Biochemist: The target is an AlpA family transcriptional regulator from Thiothrix.

Target sequence: MTKKIDLRDWDNRYLTDKEVAAIYGVARATVWRWVGDGTLPAPIKIGGNTTRWHGETIKAAMTKQEDQAA

Starting minibinder: SNNFYADYDFDEKDIKEMGDELIEEAKSPESKKAVKSIKNTLLKLIKQGVSAGIAFEALIQVDKKMAKGKPITEDTVKDIIDDVLN

The predicted pose of the binder on its target:
Amino acid sequence: MTKKIDLRDWDNRYLTDKEVAAIYGVARATVWRWVGDGTLPAPIKIGGNTTRWHGETIKAAMTKQEDQAA
Amino acid sequence: SNNFYADYDFDEKDIKEMGDELIEEAKSPESKKAVKSIKNTLLKLIKQGVSAGIAFEALIQVDKKMAKGKPITEDTVKDIIDDVLN
């Protein structure tokens, strides 16, 4: 049995923009628009070209967005 | 002229893939055609030496308009291209 994407425990590891987009159910462009307008914190760079978010950072952002949705 | 995304290492492949996603998200044949048009224009501009970061900013503006529920027209495409090249 092979799964190509498994987002279980995603909040405990580093995520690509494609994975963040999948978690939110949005396009990659939406993730980056949110970085640009401050809705989502900026990713870190690992090894120069590897752009990632830690899953705890994404989960904290989701909680903040839910609190602001009234 | 404003290149907020220059610190991230986007390339032509990213522009193509993100453009394709936005085409799929567009809700009408007219918007799909316009999003396809801007994607192809941006890829051509990259081949002419425009940075992928500028092209990426244009796709962000497309996403922003679609998120507001607005159709993407050829006038929208023209305005976005003019904005990112100034």

Structural biologist: Every structure and every shift in binding discussed here comes from computation, with no measurement to confirm it.

Biochemist: The binder's M18, in helix 1, packs against target R28 and A29. How does M18E compare with the starting sequence?

Structural biologist: It probably underperforms, so the start remains the parent sequence. E18 keeps that packing and hydrogen-bonds to the A29 backbone, but the binder's N-terminal loop shifts. Its Y8 trades target P43 for target D17, while its Y5 and D7 lose hydrogen bonds to target W32 and K45. Those losses may outweigh the gains.

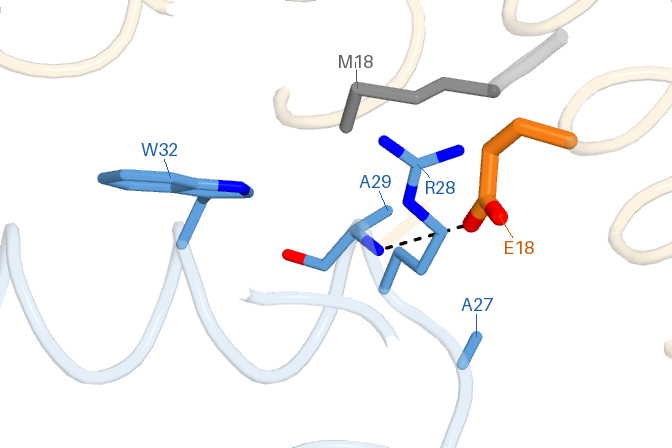
M18E is shown near target A27, R28, A29 and W32, with the old side chain gray, the new one orange and target residues blue. Each close-up shows one of several predicted models, with close polar atoms joined by dashes; the text counts only contacts that most of the models share.

Biochemist: Binder L22, a turn along, rests on target A29. Does L22Q sacrifice binding strength?

Structural biologist: No, predicted strength is preserved, though the edit is not kept. Q22 only grazes A29, which suggests that leucine's hydrophobic contact contributes little.

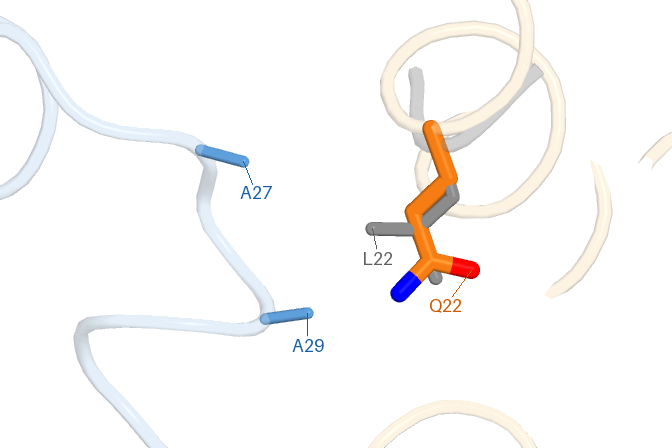
L22Q is shown with target A27 and A29.

Biochemist: Binder E25, also in helix 1, just brushes target V26 and A27. Is E25R an improvement?

Structural biologist: Yes, a predicted improvement, and it becomes the parent sequence. R25 packs against both residues and hydrogen-bonds to the V26 backbone. Arginine's reach seems to suit this target loop, and unlike glutamate it can donate a hydrogen bond to a backbone carbonyl.

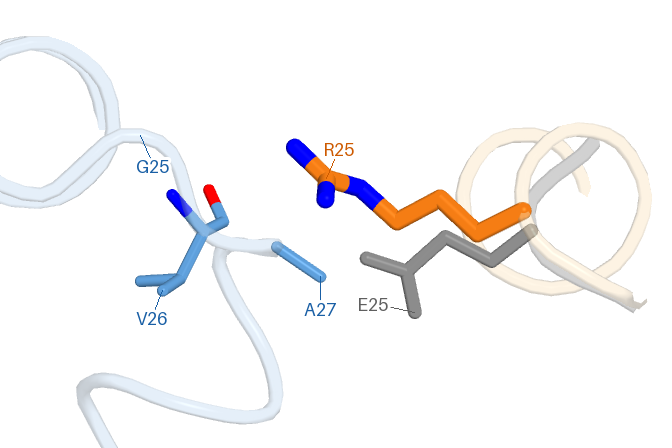
E25R is shown beside target G25, V26 and A27.

Biochemist: Binder D9, in the loop, has no stable target contact, while F56 in helix 3 lies against target W32. How does D9T+F56V fare?

Structural biologist: It probably outperforms the parent sequence, and both edits carry forward. T9 lightly touches target G48 and N49, and V56 no longer reaches W32. The contacts don't explain the gain. A smaller residue at 56 might let its neighbors settle around W32, but this variant cannot separate the edits.

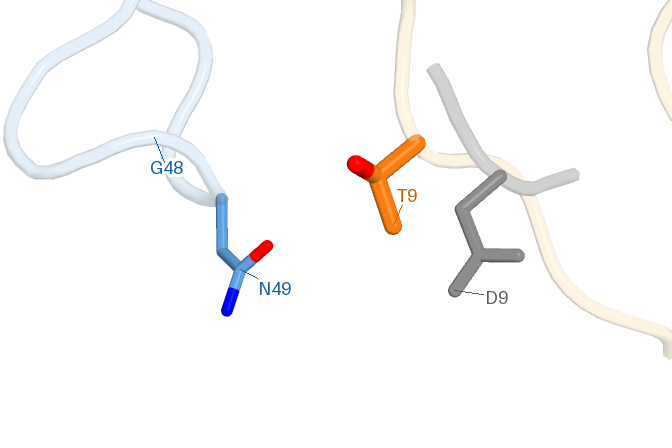
D9T is shown with target G48 and N49.

Biochemist: The binder's loop residue F10 also packs against target W32. Does F10D cost binding strength?

Structural biologist: Yes, predicted strength falls sharply, and the edit is dropped. The variant has no reliable docked arrangement, so its contacts can't be read. Replacing an aromatic ring with a short, charged side chain probably strips hydrophobic cover from the tryptophan.

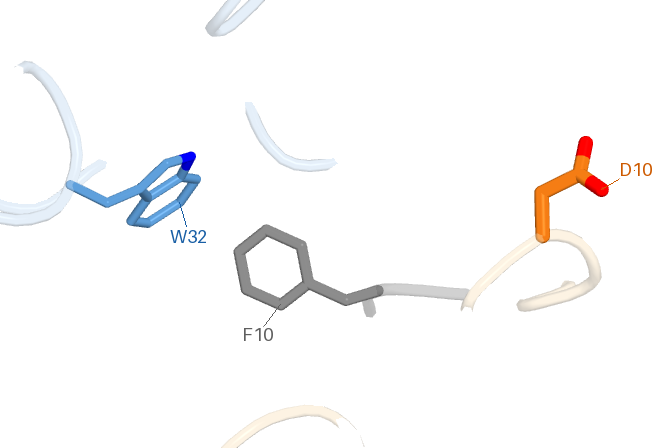
F10D is shown near target W32, with the variant overlaid on the earlier design's pose.

Biochemist: Binder T9 skims target G48 and N49, R25 holds target V26 and A27, and S31 in helix 2 makes no lasting contact. Is T9D+R25E+S31D an improvement?

Structural biologist: No, it is predicted to be on par, so the parent sequence stands. D9 grazes N49, E25 grazes A27, D31 stays clear, and binder F4 loses its packing on target G36. Given arginine's earlier gain, the tie is unexplained. Another edit may compensate, or R25 may matter less in this background.

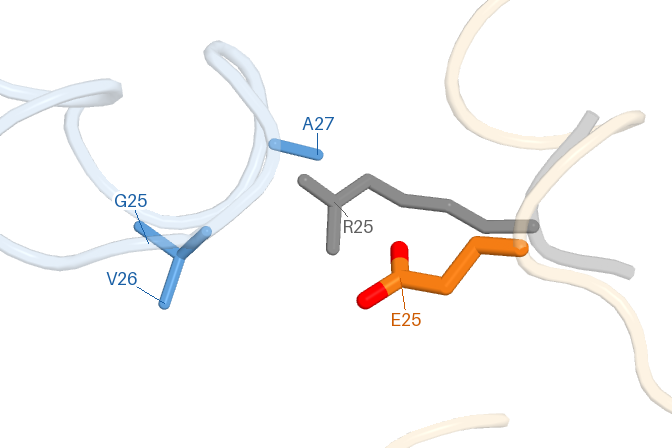
R25E is shown beside target G25, V26 and A27.

Biochemist: How does T9D alone compare, given binder T9's light contact with target G48 and N49?

Structural biologist: It probably matches the parent sequence, which keeps T9. Aspartate brushes the same residues. Since undoing D9T makes no clear difference, F56V is the likelier source of that pair's gain.

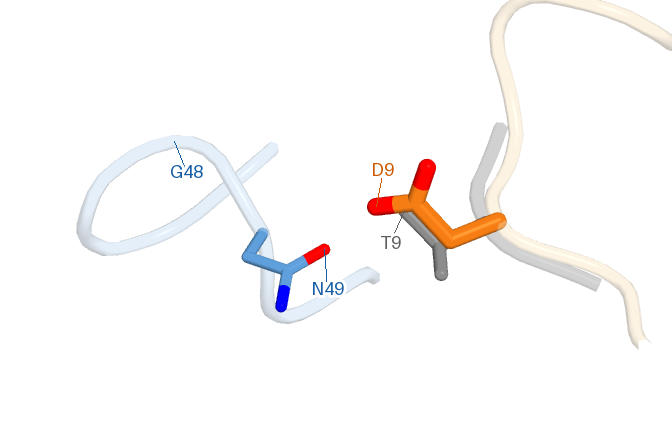
T9D is shown with target G48 and N49.

Biochemist: Binder D7 hydrogen-bonds through its backbone to target K45. In helix 3, I60 packs on target W32 and R33, and K64 on R33. Does D7Q+I60V+K64R give up binding strength?

Structural biologist: No, predicted strength improves, and all three edits join the parent sequence. Q7 and V60 keep the old contacts, while R64 stays against R33 and adds a salt bridge to target D37. That bridge is a plausible contributor, but no edit is isolated here.

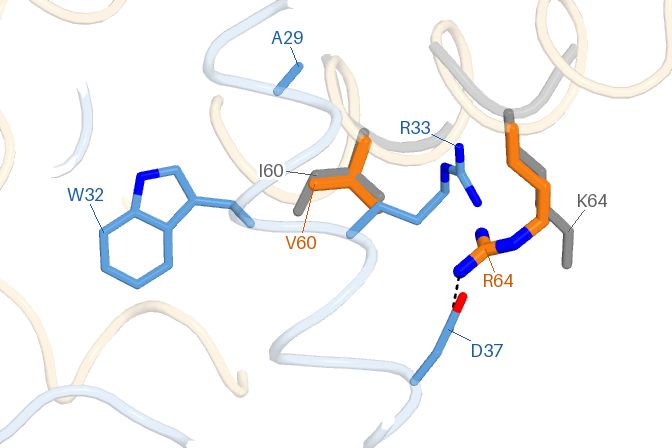
I60V and K64R are shown with target A29, W32, R33 and D37.

Biochemist: In binder helix 2, I38, T41 and K44 make no sustained target contact. Is I38V+T41I+K44R a step forward?

Structural biologist: No, it is computed to be level, and is left behind. The new side chains don't engage the target either, which probably explains the tie.

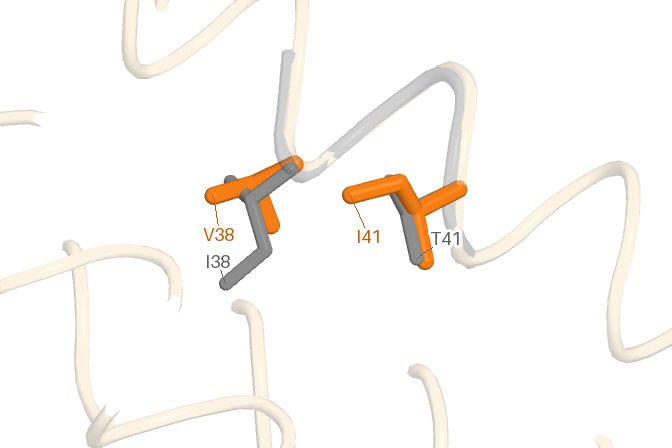
I38V and T41I are shown, with no target residue close enough to draw.

Biochemist: Binder Y8 packs against target W32, P43 and K45. Binder D63 packs on target A29 and T30, hydrogen-bonds to T30 and forms a salt bridge with R33, which binder A67 grazes. What does Y8I+D63K+A67G do?

Structural biologist: It probably underperforms by a wide margin, and is discarded. No trustworthy pose emerges. Isoleucine lacks tyrosine's broad ring, lysine would bring a positive charge toward R33, and glycine tends to loosen helices. Any of these could be responsible.

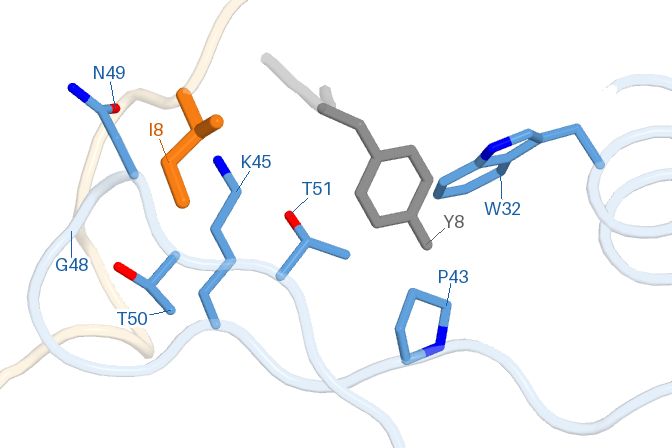
Y8I is shown near target W32, P43, K45, G48, N49, T50 and T51, with the variant overlaid on the earlier design's pose.

Biochemist: Binder D79, in helix 4, has no persistent contact with the target. Does D79R weaken binding?

Structural biologist: No, modelled strength holds, and the parent sequence is unchanged. R79 also stays off the target, so the charge reversal seems too remote to matter.

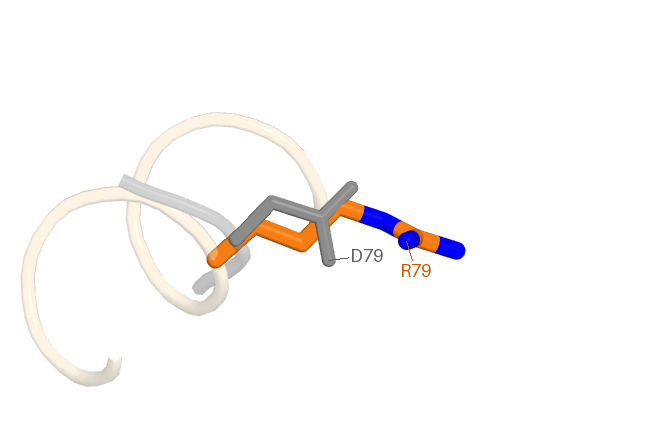
D79R is shown, with no target residue within drawing range.

Biochemist: Binder F10 lies on target W32, L22 packs on target A29, and L59 in helix 3 just reaches A29. Is F10I+L22F+L59F an improvement?

Structural biologist: No, it's a predicted step backward, and is not kept. Each new residue keeps its predecessor's contact. Binder T9 gains hydrogen bonds to target T51 and binder V56 meets W32, but binder R25 loses its packing on target V26. Isoleucine may cover W32 less well, or the added rings may crowd the space around A29; the contacts don't settle it.

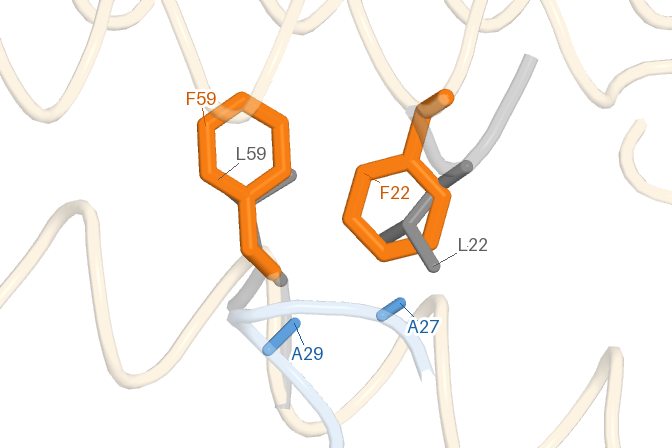
L22F and L59F are shown with target A27 and A29.

Biochemist: Binder F4 packs against target V35 and G36, L22 against A29, and V60 against W32 and R33. How does F4L+L22M+V60F compare?

Structural biologist: It is expected to fall far short of the parent sequence, which stays. L4 and M22 only skim their partners. F60 still packs on W32 and R33, but binder R64 loses its bridge to target D37 and sits near the like charge of R33. The bulky ring may displace R64, though the thinner packing elsewhere could contribute too.

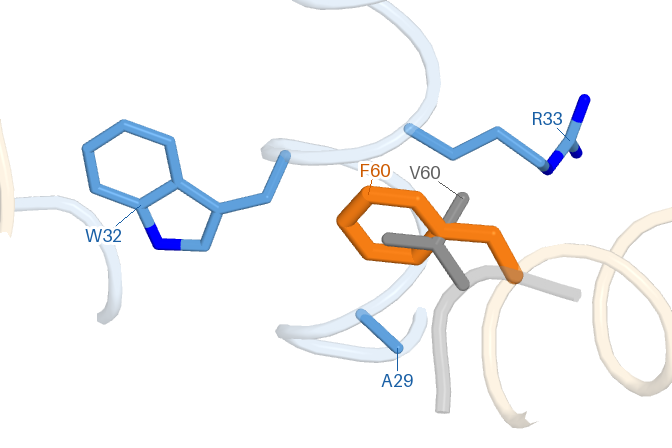
V60F is shown with target A29, W32 and R33.

Biochemist: Binder F4 rests on target V35 and G36, and Y5 packs on target W32 and hydrogen-bonds to its backbone. Binder R64 lies along target R33 and pairs with D37. Does F4D+Y5H+R64N sacrifice binding strength?

Structural biologist: Yes, predicted strength drops, so these edits are set aside. H5 preserves tyrosine's contacts, but D4 leaves the target, and N64 touches R33 without the salt bridge. The lost hydrophobic contact and charge pair are the likely costs, in unknown proportion.

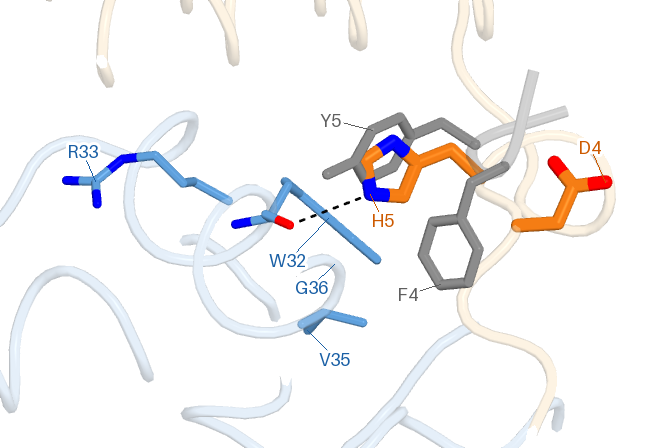
Y5H and F4D are shown with target W32, R33, V35 and G36.

Biochemist: Binder D75 and T76, in helix 4, have no regular target partner. Is D75K+T76I an improvement?

Structural biologist: No, the prediction is a tie, and the parent sequence stays. Neither new residue engages the target, so this helix again appears to lie outside the interface.

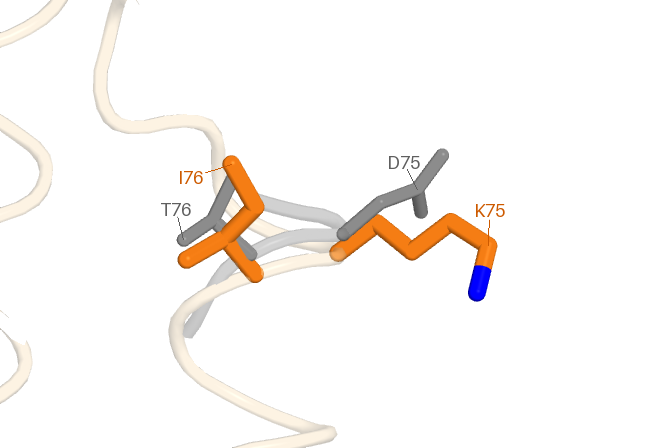
D75K and T76I are shown, with no target residue near enough to draw.

Biochemist: Binder V35 and K44, in helix 2, make no stable contact with the target. How does V35I+K44R fare?

Structural biologist: It probably matches the parent sequence, and is not adopted. Both edits are conservative and neither adds a target contact, which would account for the result.

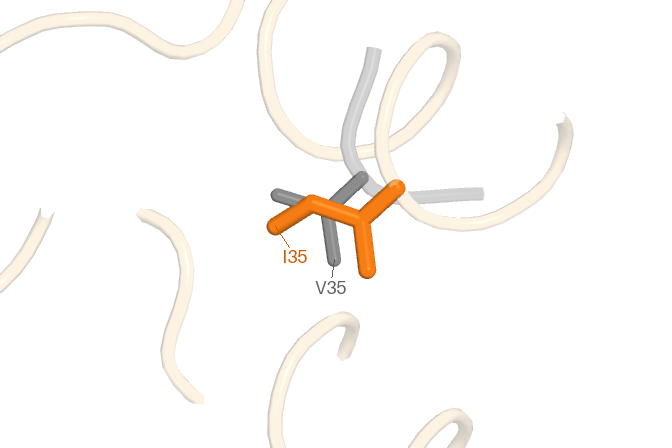
V35I is shown, with no target residue close enough to include.

Biochemist: Which design is best overall?

Structural biologist: The one carrying D7Q+D9T+E25R+F56V+I60V+K64R. It is predicted to bind far better than the start, with a confidently modelled interface in which binder T9 also hydrogen-bonds to target N49.

Final sequence: SNNFYAQYTFDEKDIKEMGDELIERAKSPESKKAVKSIKNTLLKLIKQGVSAGIAVEALVQVDRKMAKGKPITEDTVKDIIDDVLN

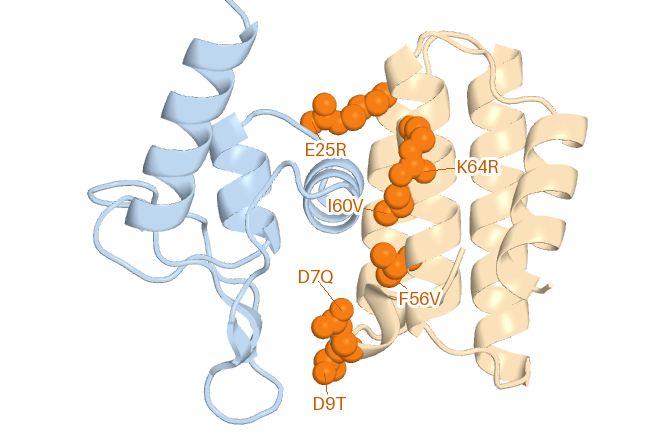
The whole final complex is shown with the target pale blue, the binder pale orange and side chains that differ from the start as orange spheres.

Biochemist: What does this target want from a binder?

Structural biologist: The predictions favor hydrophobic cover around target W32, supplied by binder Y5, Y8 and F10, with F4 on target V35 and G36. In binder helix 3, they favor compact valines at 56 and 60, flanked by complementary charges: D63 for target R33 and R64 for target D37. The evidence there comes from combined edits.

In binder helix 1, the favored design has methionine at 18 against target R28 and A29, and arginine at 25 against target V26 and A27, although arginine's advantage is not seen in every background. Binder D14 and E17 pair with target R28, and E17 also with K18, but neither is varied.

The predictions argue against acidic residues at binder positions 10 and 18. Less directly, they disfavor a bulky ring at 60, a positive charge at 63, and losing the rings at 4 or 8. Binder position 9 accepts threonine or aspartate, 22 tolerates glutamine, and the edits tried in helices 2 and 4 leave predicted binding about the same.